# Minibinder variants against ribosomal protein uS15

The target was small ribosomal subunit protein uS15.

Target sequence: MAITQERKNQLINEFKTHESDTGSPEVQIAILTDSINNLNEHLRTHKKDHHSRRGLLKMVGKRRNLLTYLRNKDVTRYRELINKLGLRR

Starting binder sequence: SEEEFVKIAAELLALALEDGDEEDYELIKRIFIENVFDEEFSDEARQNAIETLRDVIDLIERNYEEAGEDASEVVEPLEELIDELEEEIENQ

Folding the sequences together gives this model.
């Protein structure tokens, strides 16, 4: 299921890079990570949900593209984000 | 389409391996296997999925050879995945 507006706002506030930030790589990756985790848990008990499984793959791909972009742009911001989200080492 | 899904997933598997991202690799691998053995996938589509992985491996081996680099850390897990898929198909 889609992320709630309340949860999205929480993630924007936590990961914003400046006061008006609603779309930086950090914010987008944080929202994607939350959605990926929720959908992954959903699919463990609903394995026949083909549309959600395709959506999960697309979100993983998008998050990977954004992480690569951030790493190439600013490795310090990338490492801080990875640590904050608990992603790969 | 089934072919687009398989191609995207195969490319993402290779990228995750190149980055050393074990967590993403395992997630994408699970999604790939679950889709390939979904009852809506035809036997032909399953064989095409294996061929797509082989094509990705061939491209990786060619690119790494041109760069003078060793592809084994990317190629070996993908070959193991192909073996797993082939065994599952043959044991149905």
């Amino acid at each position: 299921m889609a992320i709630t507006q309340e949860r999205k706002n929480q993630l924007i506030n936590e990961f914003k890079t400046h006061e008006s930030d609603t779309g930086s790589p950090e914010v987008q990756i944080a929202i994607l990570t939350d959605s990926i985790n929720n959908l992954n848990e959903h699919l463990r008990t609903h394995k026949k949900d083909h549309h959600s499984r395709r959506g999960l793959l697309k979100m993983v791909g998008k998050r990977r593209n954004l992480l690569t972009y951030l790493r190439n742009k600013d490795v310090t911001r990338y490492r801080e984000l990875i640590n904050k989200l608990g992603l790969r080492r | 389409s089934e072919e687009e899904f398989v191609k995207i997933a195969a490319e993402l598997l290779a990228l995750a391996l190149e980055d050393g991202d074990e967590e993403d690799y395992e997630l994408i691998k699970r999604i790939f296997i679950e889709n390939v053995f979904d009852e809506e996938f035809s036997d032909e589509a399953r064989q095409n999925a294996i061929e797509t992985l082989r094509d990705v491996i061939d491209l990786i081996e060619r690119n790494y050879e041109e760069a003078g680099e060793d592809a084994s850390e990317v190629v070996e897990p993908l070959e193991e995945l192909i073996d797993e898929l082939e065994e599952e198909i043959e044991n149905q």

All structures and changes in binding described here were predicted, and none was measured.

## The arginine patch and its neighbors

Our calculations indicated that A16D strongly disfavored complex formation with the target. Binder A16, in the first helix, had only grazed target R64, and with aspartate there the complex could not be placed reliably. An acid beside an arginine can look attractive, but binder D19, D21 and D24 already paired with R64. Another carboxylate may have crowded them or found too little room.

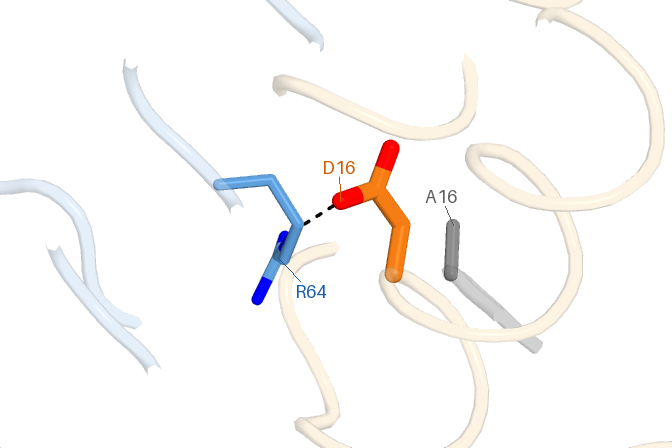
A16D near target R64, with the old side chain in gray, the new one in orange and the target's residues in blue. The close-ups each come from a single predicted structure, whose polar contacts are dashed; the text goes by what most predictions agree on, which may be fewer bonds.

D24E+R30V+D38E, within the binding region, was predicted to disfavor binding. In the template, still the starting design, binder D24 formed salt bridges with target R63 and R64. Binder R30 hydrogen-bonded to target N40, though close to the like charge of R44, and binder D38 engaged target H50 and R53. The variant yielded no trustworthy pose, so the cost of lengthening the acids could not be separated from that of losing the arginine.

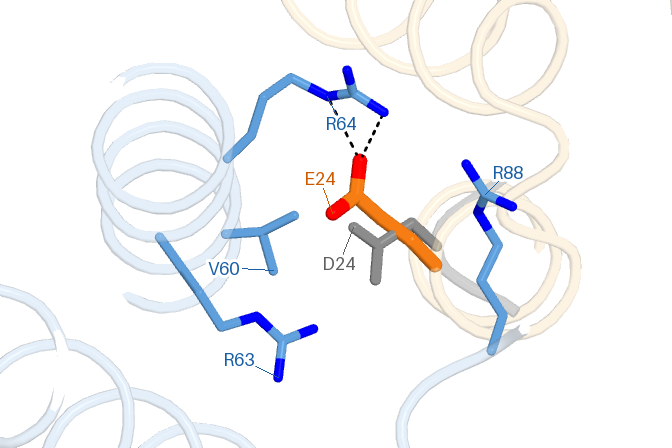
D24E with target V60, R63, R64 and R88.

E2T+F5Y+A16W in the binder was likely to give a far poorer binder than the template. Binder F5 had rested against target R54 and L57, while E2 and A16 only brushed R54 and R64, respectively. The variant's placement was uncertain. Tryptophan in place of a small alanine was a plausible source of strain, but the other swaps may have contributed.

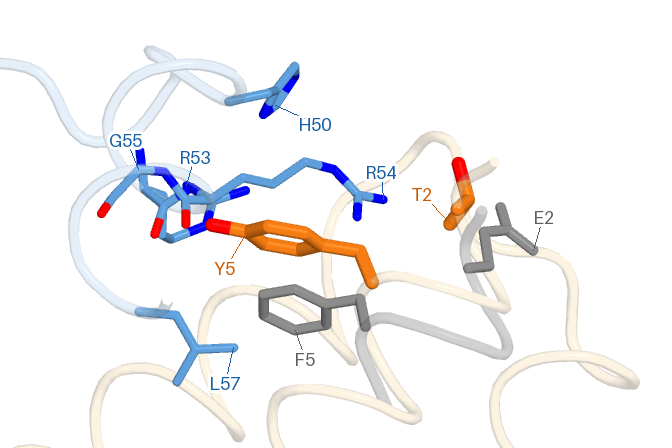
F5Y and E2T, with the variant laid onto the earlier design's pose, near target H50, R53, R54, G55 and L57.

Computationally, the binder carrying D21E bound very unfavorably compared with the template. From the loop between the first two helices, binder D21 had formed salt bridges with target R64 and R88 and lain against R88. With glutamate, no dependable pose emerged. Since the charge was unchanged, the site probably depended on aspartate's shorter reach or on the loop shape it supports.

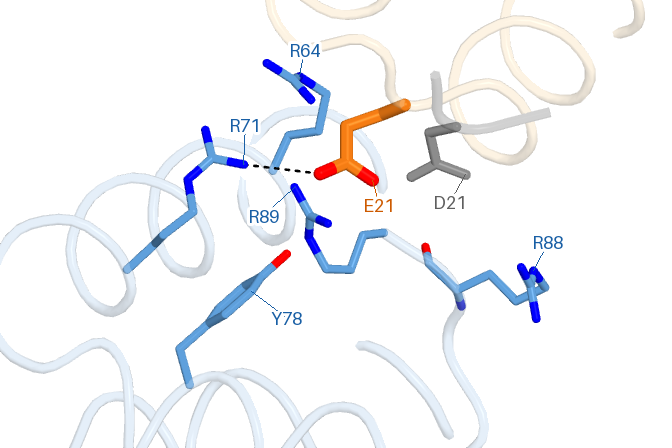
D21E with target R64, R71, Y78, R88 and R89.

## Around target L57 and the edges of the site

Following I8Q, the binder was predicted to bind the target more strongly, and this variant became the template. Binder position 8, in the first helix, made only glancing contact with target L57 before and after the swap. Glutamine is comfortable in a helix and at a partly exposed edge, but the contacts themselves did not explain the gain.

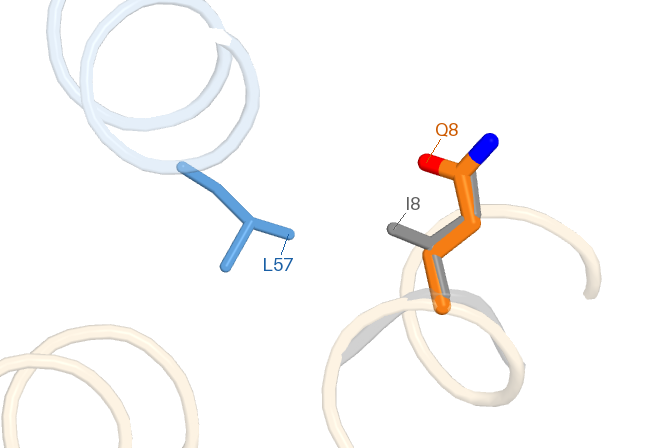
I8Q beside target L57.

Our calculations indicated that A9Y strongly disfavored complex formation. The methyl group of binder A9 had sat directly against target L57, and the tyrosine variant could not be positioned with confidence. The ring probably needed more space than the closely fitted helices allowed.

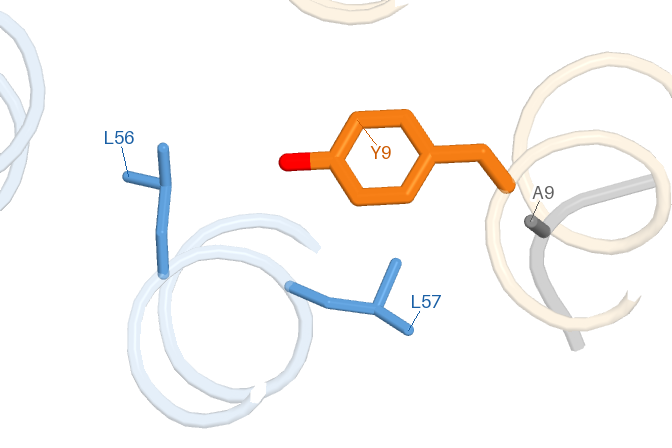
A9Y with target L56 and L57.

S1L+E2R+E34M, on the binding face, was predicted to weigh heavily against binding. Binder position 1 still skimmed target R54, whereas the new R2 lost even that light touch. In the second helix, binder E34 had leaned on target R53, but M34 lay against K47 instead. Binder I31 also lost R53, and D21 let go of target R88. Trading acids for a neutral and a basic residue probably suited this positively charged surface poorly, although no single swap could be blamed.

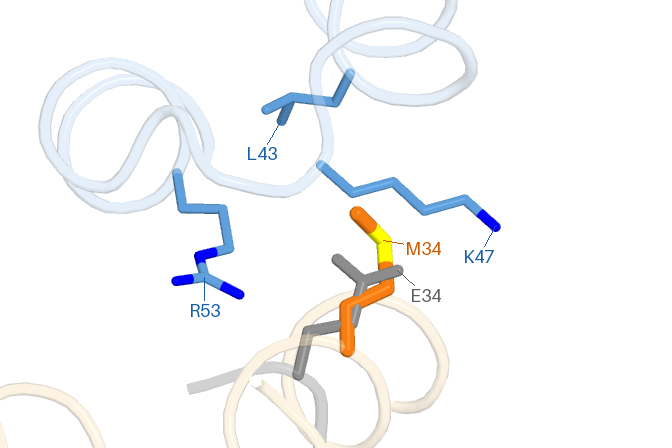
E34M with target L43, K47 and R53.

D19Y likely made a poorer binder than the template. Binder D19, in the first helix, had formed a salt bridge with target R64, and the tyrosine settled against target T68 and R71 instead. The backbone hydrogen bond from binder L15 to R64 disappeared, as did the salt bridge from binder D21 to target R88. The new ring contacts apparently did not make up for the disturbed polar network.

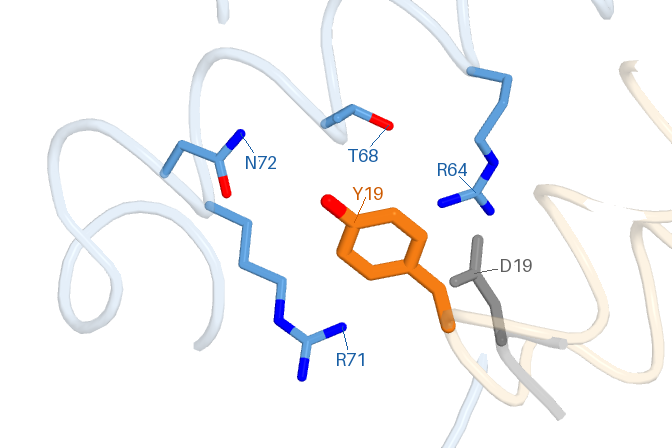
D19Y with target R64, T68, R71 and N72.

## The face toward target H50, R53 and L57

Computationally, the binder carrying N35E bound far more favorably than the template, and it took over that role. Binder N35, in the second helix, had lain against target R53 and hydrogen-bonded to it. Glutamate formed salt bridges with target R53 and R54 and a hydrogen bond to H50. Binder E34 also gained a salt bridge with R53, while D38 lost its own. In this template, a longer, negatively charged side chain appeared to suit the neighboring arginines.

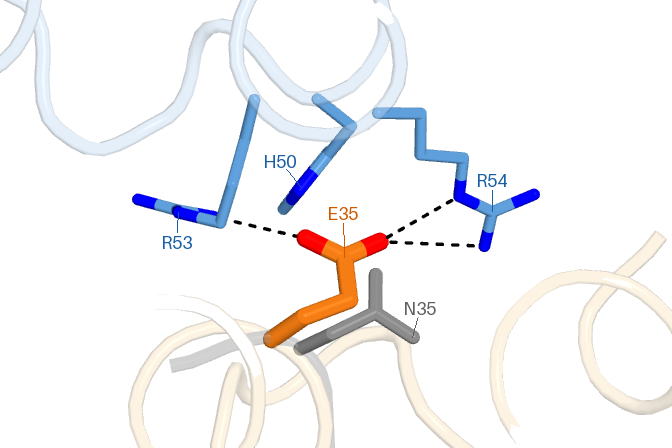
N35E with target H50, R53 and R54.

Following I31L, the binder was predicted to bind about as strongly as before, and the swap was not kept. Either side chain at binder position 31 nestled against target R53, L56 and L57, suggesting that this spot accepted both branched shapes. Nearby, the salt bridge with R53 passed from binder E34 to D38, and binder E35 lost contact with target H50, at no evident net cost.

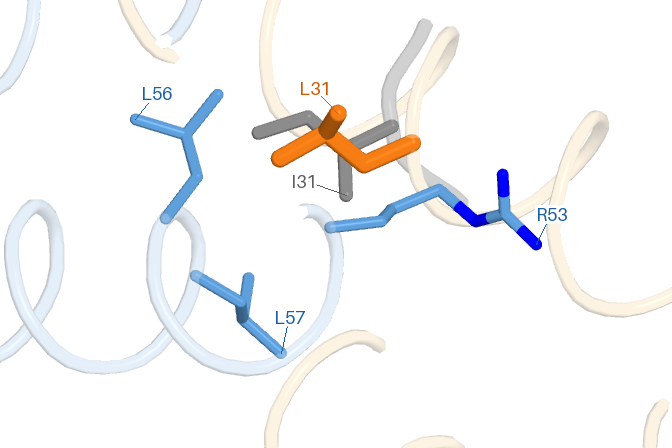
I31L with target R53, L56 and L57.

Our calculations indicated that F32L was neutral toward complex formation, so the template stayed. Neither residue at this position in the binder's second helix kept up any contact with the target, which fitted the lack of effect.

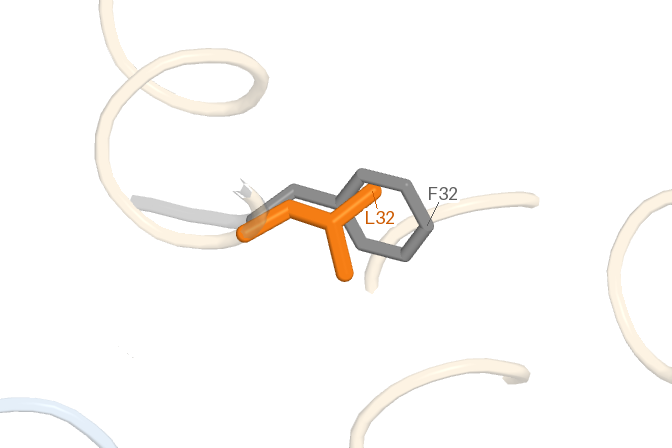
F32L, with no target residue close enough to be drawn.

A9E, within the binding region, was predicted to strongly disfavor binding. The glutamate still touched target L57, as the alanine had, but binder Q8 and L12 lost their contact with that leucine. A larger, charged side chain probably pushed the first helix off this nonpolar spot. Together with A9Y, this suggested that position 9 needed to stay small.

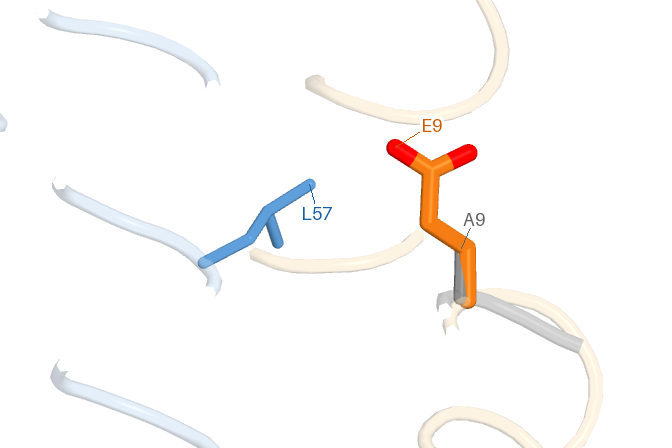
A9E beside target L57.

E2W likely left the binder on par with the template and was not carried forward. Like the glutamate, tryptophan at the start of the binder's first helix only brushed target R54, so its large ring apparently found little surface to cover. A new salt bridge between binder E34 and target K47 brought no evident benefit.

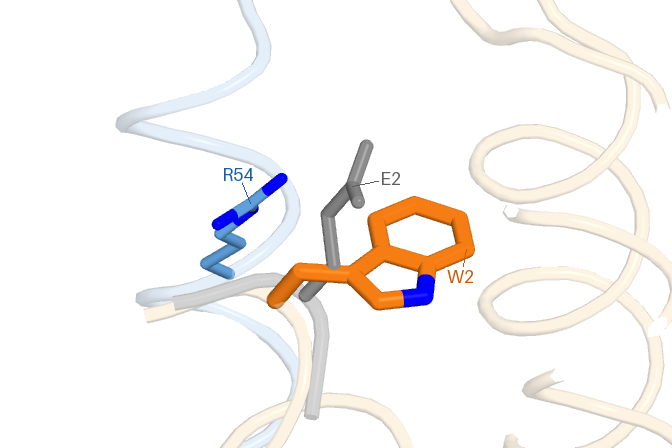
E2W near target R54.

## Contacts across both helices

Computationally, the binder carrying F5Q+D24E+E40K bound much less favorably than the template. Binder Q5 hydrogen-bonded to target R54 but lacked the phenylalanine's contact with L57. Binder E24 kept the salt bridges with target R63 and R64 and also reached R89 and V60. At binder loop position 40, lysine lay against target H50 without the glutamate's hydrogen bond. Binder Q8 and L12 came away from L57, and L12 from target G61. The lost nonpolar packing may have outweighed the added polar contacts, though the swaps were not tested separately.

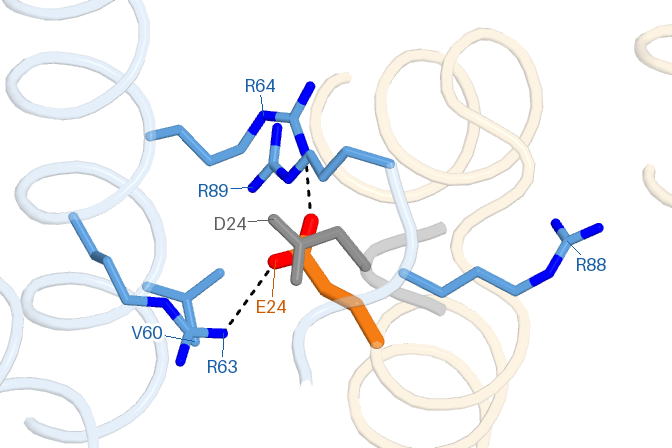
D24E with target V60, R63, R64, R88 and R89.

Following F5Y+A16G+E35L, the binder was predicted to bind far more weakly. Binder Y5 kept the contacts with target R54 and L57 and added a hydrogen bond to R54, while G16 remained at the fringe of target R64. Binder L35 kept none of the glutamate's contacts with target H50, R53 and R54, and binder D21 lost its salt bridge with R64. Both the missing acid and glycine's tendency to loosen a helix could have contributed.

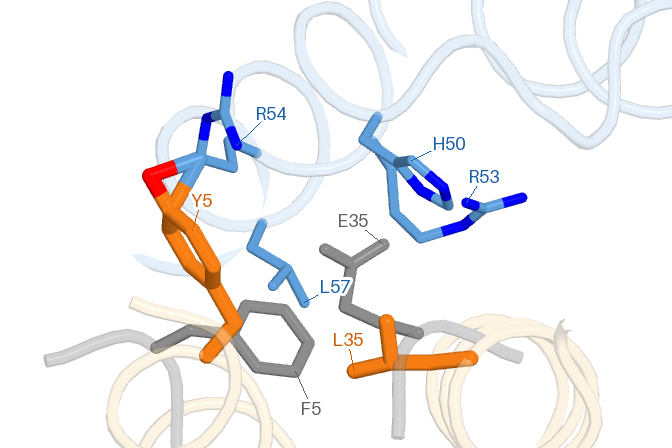
E35L and F5Y with target H50, R53, R54 and L57.

Our calculations indicated that E35S disfavored complex formation. Binder S35 only grazed target R53, giving up the glutamate's salt bridges with R53 and R54 and its hydrogen bond to H50. Binder E34 also lost R53, although D38 regained a salt bridge with it. Serine was probably too short to fill the glutamate's role in this template.

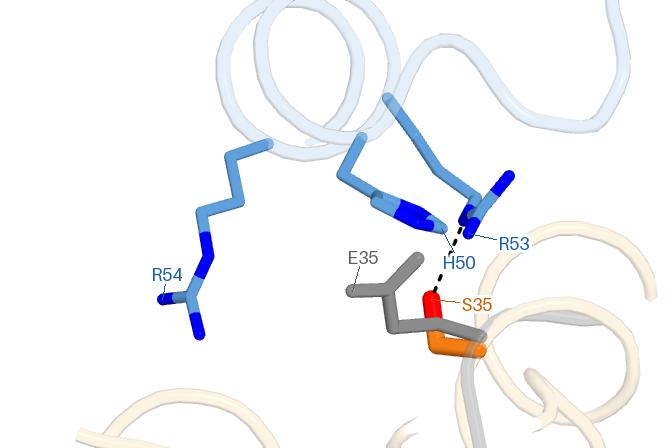
E35S with target H50, R53 and R54.

I28V+R30K+E39D, within the binding region, had a neutral predicted influence on binding and was not adopted. Binder V28 touched target L57 where isoleucine had touched V60. Binder K30 preserved the hydrogen bond to target N40, and D39 the salt bridge with target K48. Each swap kept its chemical class, which may explain why the set was tolerated.

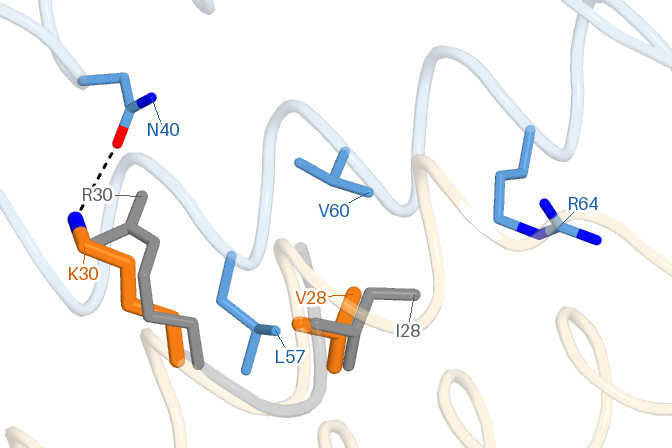
I28V and R30K with target N40, L57, V60 and R64.

L15S+I31L+E90A likely produced a better binder than the template, and all three swaps were carried forward. Binder S15 kept the backbone hydrogen bond to target R64 and added one from its side chain. Binder L31 held the same contacts with target R53, L56 and L57, and position 90, in the fourth helix, stayed away from the target. As with I31L alone, binder E35 lost target H50 and D38 replaced E34 in pairing with R53. Since I31L alone had been neutral, the serine was a plausible source of the gain, but it was not isolated from E90A.

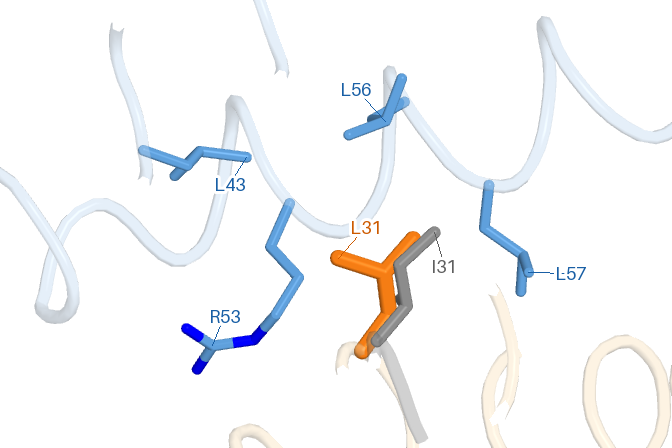
I31L with target L43, R53, L56 and L57.

Computationally, the binder carrying E35N bound comparably to the template, which was retained. Back at binder position 35, asparagine made only light contact with target R53 and gave up the salt bridges with R53 and R54. Binder E34 took over from D38 in pairing with R53. The contacts did not explain why this reversal cost so little when N35E had been predicted to help so much. The glutamate's value may have depended on the surrounding sequence.

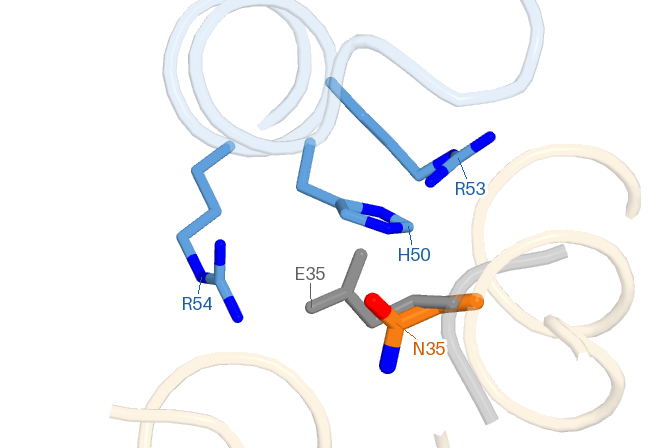
E35N with target H50, R53 and R54.

## What the target wants from a binder

The best design overall carried I8Q+L15S+I31L+N35E+E90A. It was predicted to bind far better than the starting design, with a confidently modelled interface.

Final binder sequence: SEEEFVKQAAELLASALEDGDEEDYELIKRLFIEEVFDEEFSDEARQNAIETLRDVIDLIERNYEEAGEDASEVVEPLEELIDELEEEIANQ

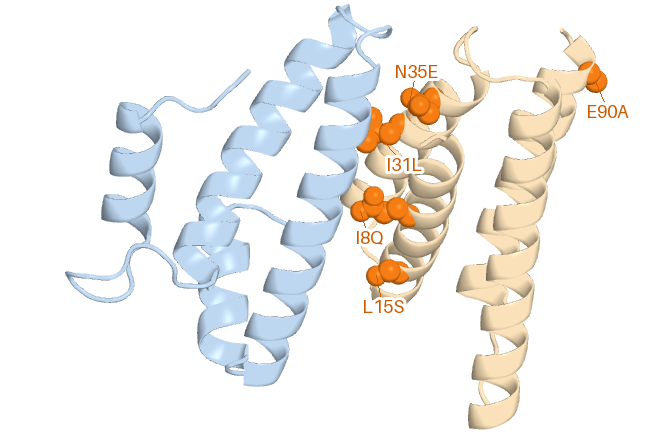
The whole final complex, with the target in pale blue, the binder in pale orange and the side chains that differ from the start as orange spheres.

The predictions favored a closely fitted, mostly nonpolar center flanked by acids. Binder F5, Q8, A9, L12, I28 and L31 surrounded target L57. Position 9 did best as a small alanine, position 31 accepted isoleucine or leucine, and position 8 preferred glutamine to isoleucine. Every variant that replaced F5 was predicted to bind worse, though always with other swaps present.

Around target R63, R64, R71 and R88, the predictions favored keeping aspartates at binder positions 19, 21 and 24, with the evidence clearest for D21 and D19. Alanine was the safest choice at position 16, and serine at 15 offered R64 an additional hydrogen bond. On the other flank, binder E34, E35, D38 and E39 met target K48, H50, R53 and R54, while R30 hydrogen-bonded to target N40. Glutamate was the best-supported choice at 35, although asparagine matched it in the final design.

The changes to avoid, by these predictions, were bulk or charge at binder position 9, an acid at 16, a longer acid at 21, an aromatic ring in place of D19, and serine at 35. Added contacts did not help when the packing around target L57 or the network around R64 was lost along the way.